# Exploring an antibody interface with a DUF1893 protein

Our starting design is an antibody Fv that sits against a helix and a neighboring strand of a DUF1893 domain-containing protein from a Spirochaetales bacterium.

The target: MNRTTLPSWLIQRSLPKGISLQVLDNDQHILFESTGKWLHPLLELERYVITHPLDTKTLFLHDRVTGRAAAALTVLLGFSCVKSKVLSKSAELLFTRYSVAYAFDEMVDRIDCMTEQLIDDSMTLETIRRMIENRITTKC

The starting Fv: VH: EVQLQESGPGLVKPSETLSLTCTVSGFSLGSYVVSWVRQPPGKGLEWLGVMLYGNKPAYNSVFKSRLTISKDNSKNQVSLKLSSVTAADTAVYYCAREEHSSGALEYWGQGTLVTVSS VL: DIVLTQSPDSLAVSLGERATINCRASESLLFWLFNSLHWFQQKPGQPPKLLIYRASDRASGIPDRFSGSGSRTDFTLTISSLQAEDVAVYYCHQSYKLPTTFGGGTKVEIK

A model of the two together, with the target as the first chain:
């Protein structure tokens, strides 16, 4: 069984003002944080773990807003325990599919952004990642 | 307030071991990584190594065989040992803390000069 | 290891004029939309001070006359109107791979 029960300190936790994403260990040390918008914190984290290996299976991710794209990147990074301030229904389905333990303060039907309109529930994690990459490349 | 301060002997004899301590305050070594960087007089900056999460050091390959980095979270200290020193190891030694999202070295100590001389 | 080559080695610029410093990386520093290239200022007797991170983002408290640009392998630091307090050595630095590396430095002086 790959599912981990969330600790109560994470379930009840709030992100500091101005912080959009944090990674924490069991002692609640903050090992990574970002103020970035949209998917940027997760993209930054992907770069960071290449030079700073993290055992993400044992760590906790606290995100402000988690849509299906963010959930896909979170799963690809190997997190098994996540707290979101706002979680979409399609992100919850993805976390359930991949046995990610999750909590949230508010559930919404869909995150209101163009990226979430391009992703459907049948897409693989790798397809979602490629769509994110294409959106970034065309905007640059 | 984030602070880093290097300390150790200013003079080390050739073939001996250079030993420095970086004492930190305003943050936890459980949350941030600290790198060692040196600068020989009149020359550029050289990255020596870092203590990564999980007590895993990473070293510049040029110094790997002579270099040990360790940390003690309870004392807020990161230590550097460089063995078998020569005059080429004379430099100002800095410790610096990484910014989480970018990896940029945002906070630096004032540096300490170590002279290797007979 | 990633080699960073700075040019010029030294630069003399009149007060109020533009200073341009280049940094070339031996391999691309781009991951997604982020370049892991940073710029530092160092004055005599002082530690390096972070100016620009991720190629183009100004660090806190840095005047807007300092700007960074470029991507992948070619990066530029620009000081749009040189002030007397800008006399220093400038270094580029990459955090893309370990070991992280610095450029050789560019000394900026007033003409």
């Amino acid at each position: 069984m790959n599912r981990t029960t969330l600790p109560s300190w994470l379930i009840q936790r709030s992100l500091p003002k101005g912080i959009s994403l944090q990674v924490l260990d069991n002692d609640q040390h903050i090992l990574f944080e970002s103020t970035g918008k949209w998917l940027h914190p997760l993209l930054e984290l992907e770069r960071y773990v290449i030079t700073h290996p993290l055992d993400t299976k044992t760590l906790f991710l606290h995100d402000r807003v988690t849509g299906r794209a963010a959930a896909a990147l979170t799963v690809l990074l190997g997190f098994s325990c996540v707290k979101s301030k706002v979680l979409s229904k399609s992100a919850e389905l993805l976390f359930t599919r991949y046995s990610v333990a999750y909590a949230f303060d508010e559930m919404v039907d869909r995150i209101d952004c163009m990226t979430e309109q391009l992703i459907d529930d049948s897409m693989t994690l790798e397809t979602i990642r490629r769509m994110i990459e294409n959106r970034i490349t065309t905007k640059c | 307030e984030v602070q880093l301060q290097e300390s150790g002997p200013g003079l080390v004899k050739p073939s001996e071991t250079l030993s420095l301590t970086c004492t930190v305050s305003g943050f936890s070594l459980g949350s941030y990584v600290v790198s060692w960087v040196r600068q020989p007089p009149g020359k550029g900056l050289e990255w020596l190594g870092v203590m990564l999460y999980g007590n895993k050091p990473a070293y510049n390959s040029v110094f790997k065989s002579r270099l040990t980095i360790s940390k003690d979270n309870s004392k807020n200290q990161v230590s550097l040992k460089l063995s078998s020193v020569t005059a080429a190891d004379t430099a100002v030694y800095y410790c610096a803390r990484e910014e989480h999202s970018s990896g940029a070295l945002e906070y630096w100590g004032q540096g300490t000069l170590v002279t290797v001389s007979s | 290891d990633i080699v960073l080559t700075q040019s010029p080695d030294s630069l003399a610029v009149s007060l109020g004029e533009r200073a341009t410093i280049n940094c070339r990386a031996s391999e691309s520093l781009l991951f997604w939309l982020f370049n892991s290239l940073h710029w530092f200022q160092q004055k005599p007797g002082q530690p390096p001070k972070l100016l620009i991170y991720r190629a183009s983002d100004r660090a806190s408290g840095i005047p807007d006359r300092f700007s960074g640009s470029g991507s992948r392998t070619d990066f530029t630091l620009t000081i749009s109107s040189l002030q007397a307090e800008d006399v220093a050595v400038y270094y580029c630095h990459q955090s893309y791979k370990l070991p992280t590396t610095f450029g050789g430095g560019t000394k900026v002086e007033i003409k």

All structures and effects here come from computation, not experiment. Numbering runs sequentially along each chain, and binder residues are labeled VH or VL.

VH covers the target's strand region, I30 to E33, and reaches Y48, H52 and L54. VL lays aromatic side chains along the target's H40 to I50 stretch and touches a second helix around I136. This design is our first running best.

## Round 1: VL F34Y and VL Y96W

VL F34 rests against target H40, L43 and E44, while VL Y96 lies along target R47 and hydrogen-bonds to it. The modeled complex suggests that this pair loosens binding versus the running best.

VL Y34 gains a hydrogen bond to target H40 but leaves L43. VL W96 holds its backbone bond to target R47 but loses the side-chain one. Either loss could matter, and we keep neither change.

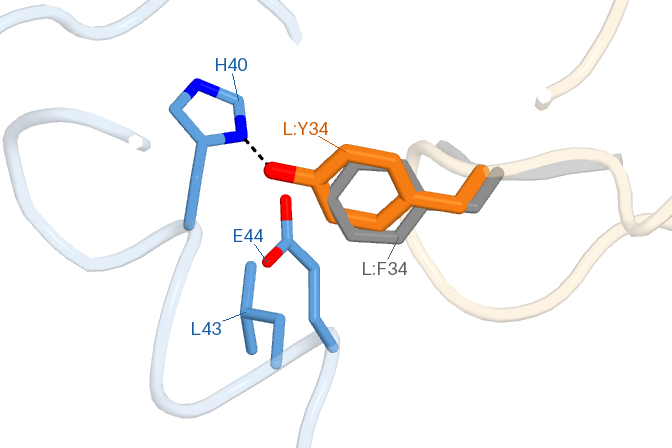
VL F34Y beside target H40, L43 and E44, with the old side chain gray, the new one orange and target residues blue. Throughout, dashed lines are the polar contacts of just the one model drawn; the text goes by what most predictions agree on, which may be fewer bonds.

## Round 2: VH S31I and VL Y96F

VH S31 hydrogen-bonds to the backbone of target I30, and VL Y96 again faces target R47. The prediction for this pair is strongly affinity-reducing.

The variant finds no reliable pose, so we have no contacts to read. Each change removes a hydroxyl, but this round cannot separate their effects. Both are dropped.

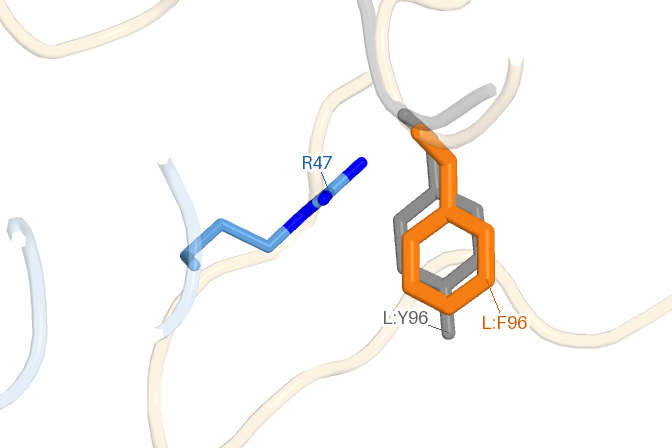
VL Y96F beside target R47.

## Round 3: VH L52F

VH L52 leans on target H52. Were the binder to take on phenylalanine here, the expected result would be essentially no change in binding.

The ring also reaches target P53, but VH Y53 loses its packing against target Y48. Gain and loss may cancel, and leucine stays.

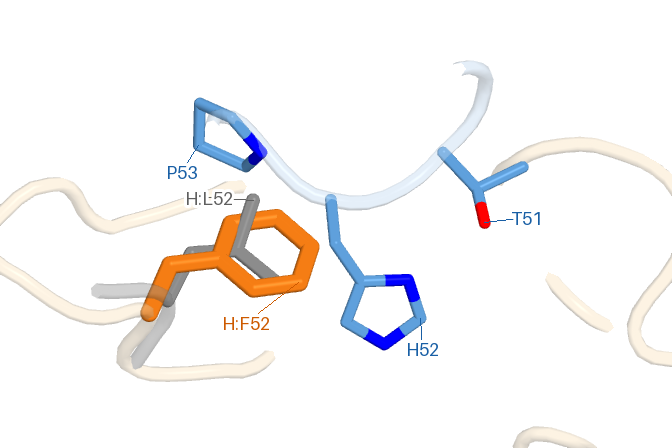
VH L52F beside target T51, H52 and P53.

## Round 4: VL W32I and VL K97L

VL W32 spans both target helices, touching L43, E46, R129, I132, E133 and I136 and hydrogen-bonding to E46. VL K97 only grazes target T51. Consider this pair, which in the model tends to leave binding alone.

VL I32 retains just target L43, E133 and I136, and VL L97 remains peripheral. VL F31 also loses target I50, and VL L33 loses target H40. The contacts don't explain why this costs so little. Neither change is kept.

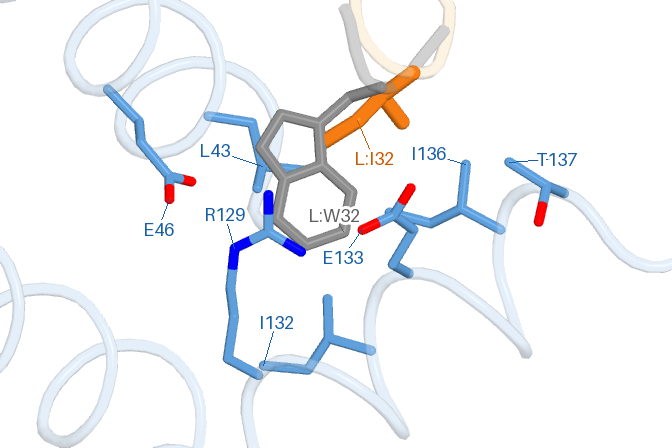
VL W32I among target L43, E46, R129, I132, E133 and I136.

## Round 5: VL K97Y

Now the lysine skimming target T51 is replaced on its own. As a result of VL K97Y, predicted affinity roughly holds.

Tyrosine merely brushes target R47 and T51, so the position probably lies too far out to matter much. We retain lysine.

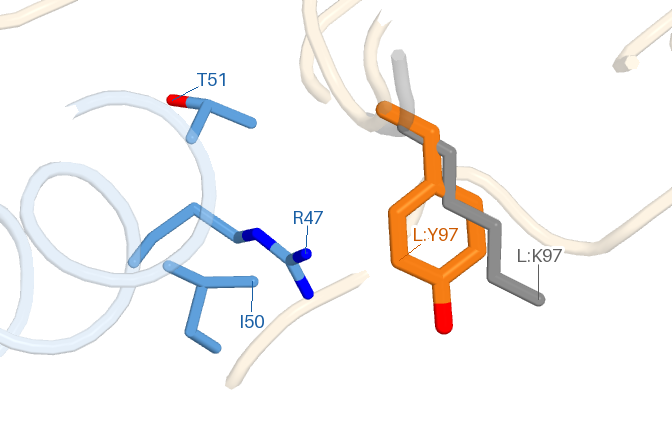
VL K97Y near target R47, I50 and T51.

## Round 6: VH Y32I

VH Y32 makes only glancing contact with target E33. In the model, VH Y32I appears detrimental to binding.

Isoleucine finds no lasting contact, and VH S31 and VH H100 both lose their hydrogen bonds to the target's I30 backbone. The tyrosine probably helps position its neighbors, and it stays.

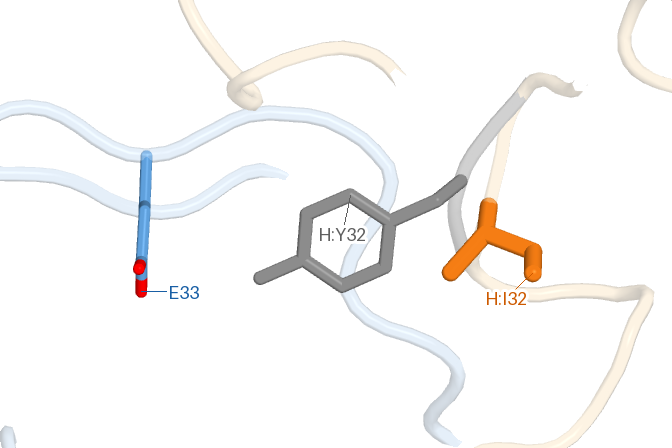
VH Y32I near target E33.

## Round 7: VH Y53N and VH S101L

VH Y53 nestles among target L31, Y48 and L54, hydrogen-bonding to Y48 and the L31 backbone. VH S101 touches target F32. The modeled complex suggests that this pair greatly loosens binding.

No dependable pose emerges. Asparagine may underfill the tyrosine's site, leucine may crowd the serine's, or both. We discard the pair.

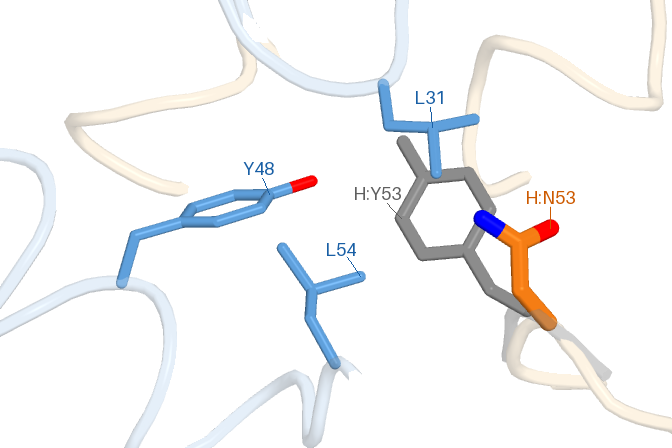
VH Y53N, laid onto the earlier design's pose, beside target L31, Y48 and L54.

## Round 8: VH H100K

VH H100 lies along target I30, L31, F32 and E33, hydrogen-bonding to the I30 backbone. Our computed verdict on lysine here is sharply affinity-reducing.

The hydrogen bond survives, but the packing vanishes. A flexible chain apparently cannot replace a flat ring against this strand, so histidine stays.

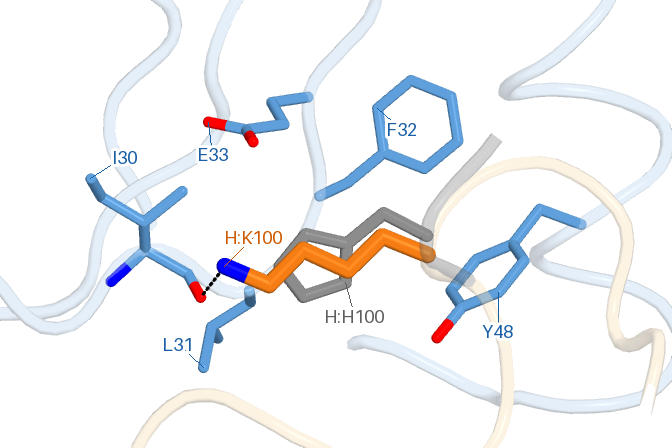
VH H100K beside target I30, L31, F32, E33 and Y48.

## Round 9: VH Y53H and VL L33E

We return to VH Y53, between target L31, Y48 and L54, along with VL L33, which touches target H40 and I136. Were the binder to take on both changes, the predicted result would be an improvement in binding.

VH H53 reproduces the tyrosine's contacts with a smaller ring. VL E33 still touches target I136 and now hydrogen-bonds to H40. That bond may help, though neither change is tested alone. Both go into the new running best.

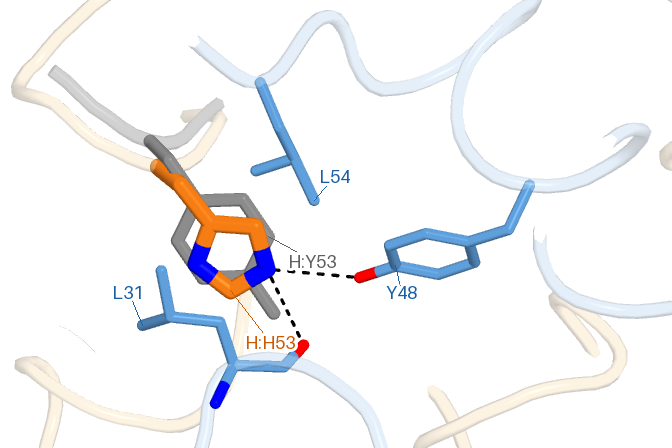
VH Y53H beside target L31, Y48 and L54.

## Round 10: VL E33I and VL L98R

VL E33 has its new bond to target H40 and its contact with I136, while VL L98 rests on target T51. Consider this pair, which is predicted to leave binding about where it is.

VL I33 touches target H40 without the bond and leaves I136. VL R98 hydrogen-bonds to the target's T51 backbone. One bond may offset the other, or neither may matter much. The running best stands.

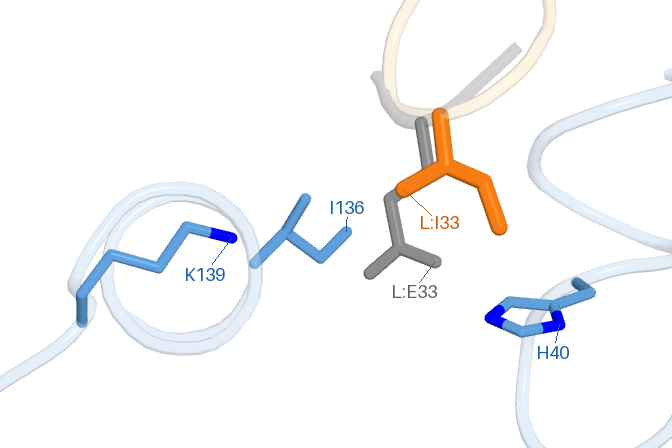
VL E33I near target H40, I136 and K139.

## Round 11: VH S28R and VH S101N

VH S28 scarcely reaches target H29, and VH S101 sits against target F32. With these changes, modeled affinity more or less holds.

VH R28 hydrogen-bonds to target H29 and the D27 backbone. VH N101 keeps target F32 and bonds to E44 and the E33 backbone. Perhaps these bonds only repay the cost of displacing water. Neither change goes forward.

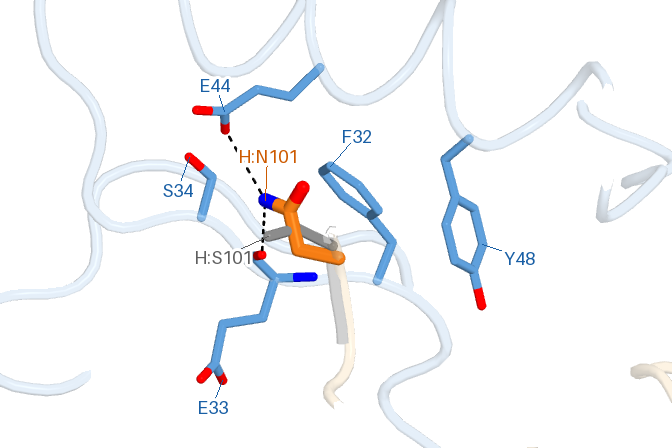
VH S101N beside target F32, E33, S34 and E44.

## Round 12: VH G30A and VL Y96F

VH G30 brushes target H29 and L31, and VL Y96 bonds to target R47 through both backbone and side chain. The pair appears inconsequential for predicted binding.

VH A30 settles against target H29, while VL F96 preserves the packing and backbone bond to target R47. The hydroxyl thus looks dispensable, casting suspicion on VH S31I in round 2, although the background differs. We adopt neither change.

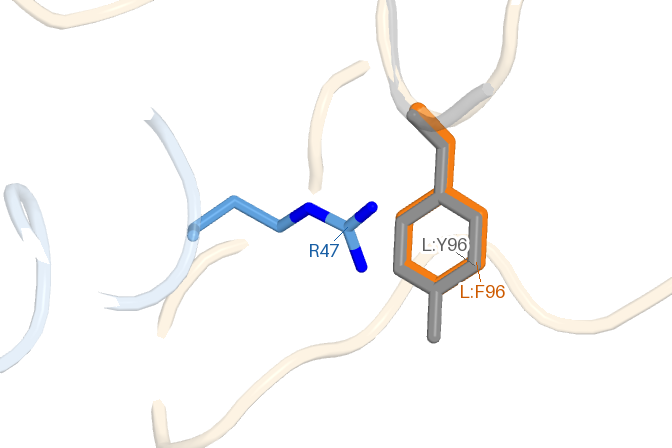
VL Y96F next to target R47.

## Round 13: VH S101M

Here VH S101, against target F32, changes alone. The modeled complex suggests that methionine loosens binding considerably.

It leaves target F32 for S34 and E44. A long, nonpolar side chain probably suits these polar neighbors poorly, consistent with the leucine and asparagine rounds. Serine stays.

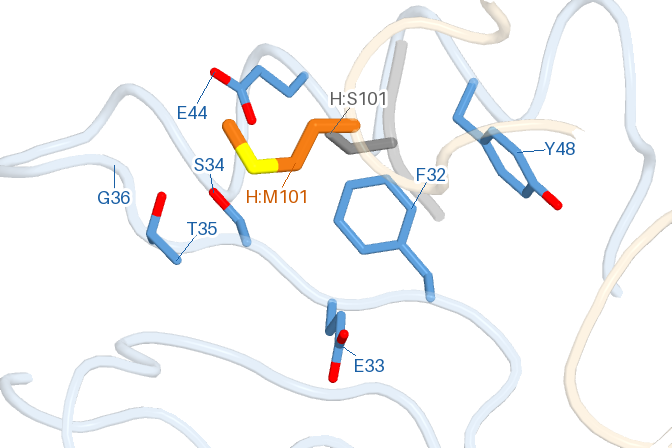
VH S101M among target F32, E33, S34 and E44.

## Round 14: VL W32Q and VL Y96Q

VL W32 bridges the target's helices, and VL Y96 lies along target R47. The prediction for two glutamines is heavily affinity-reducing.

VL Q32 keeps target L43 and the E46 bond but loses the second helix. VL Q96 hardly reaches target R47. VL S36 picks up a bond to that arginine, while VH H53 loses its bond to target L31. Lost nonpolar surface at either site is a plausible cause, and we drop both changes.

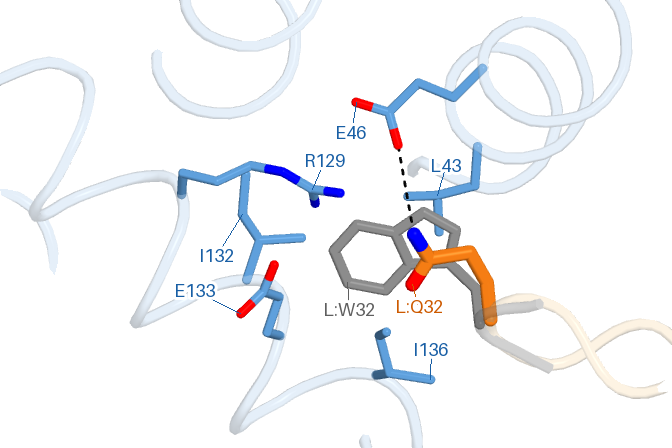
VL W32Q among target L43, E46, R129, I132, E133 and I136.

## Round 15: VH G103L

VH G103 has no persistent contact with the target. Were the binder to take on leucine here, we would expect an improvement in binding.

Leucine settles against target R47 and Y48, probably filling vacant space. VH Y32 now hydrogen-bonds to target E33, and VH H100 moves from target I30 to bond with the L31 and E33 backbones, while VH H53 gives up its L31 bond. This rearrangement may contribute too. We keep the change.

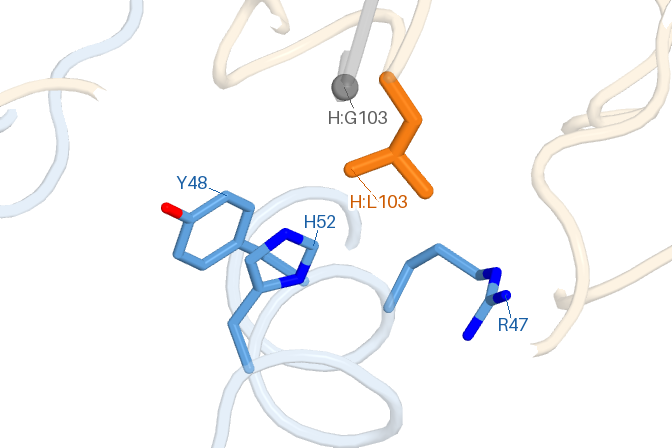
VH G103L beside target R47, Y48 and H52.

## What this target wants

The best design overall combines VH Y53H, VH G103L and VL L33E: VH: EVQLQESGPGLVKPSETLSLTCTVSGFSLGSYVVSWVRQPPGKGLEWLGVMLHGNKPAYNSVFKSRLTISKDNSKNQVSLKLSSVTAADTAVYYCAREEHSSLALEYWGQGTLVTVSS VL: DIVLTQSPDSLAVSLGERATINCRASESLLFWEFNSLHWFQQKPGQPPKLLIYRASDRASGIPDRFSGSGSRTDFTLTISSLQAEDVAVYYCHQSYKLPTTFGGGTKVEIK

Its interface is modeled confidently, and it is predicted to bind far better than the start.

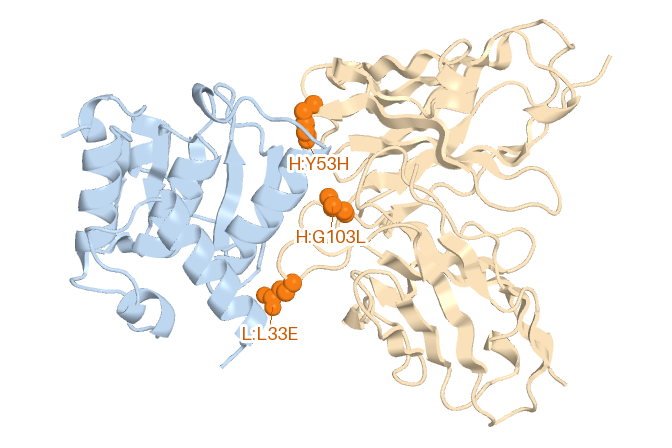
The whole final complex, target pale blue and binder pale orange, with side chains that differ from the start as orange spheres.

Along the target's strand, the predictions favor histidine at VH 100, supported by tyrosine at VH 32 and, less certainly, serine at VH 31. VH 101 suits a small polar residue; the final serine bonds to target S34 and E44. Around target Y48, they favor a hydrogen-bonding ring at VH 53 and leucine at VH 103.

On the helices, they favor an aromatic at VL 96 against target R47 and hydrophobic bulk at VL 32 and VL 34, though those preferences rest on paired changes. Glutamate fits at VL 33, where it finally bonds to target H40 and forms a salt bridge with K139. VH 52 and VL 97 look tolerant.

The predictions argue against lysine at VH 100, methionine at VH 101, isoleucine at VH 32, and glutamine at VL 32 and VL 96 together. They also caution against counting on extra hydrogen bonds at the rim, which need not improve modeled binding.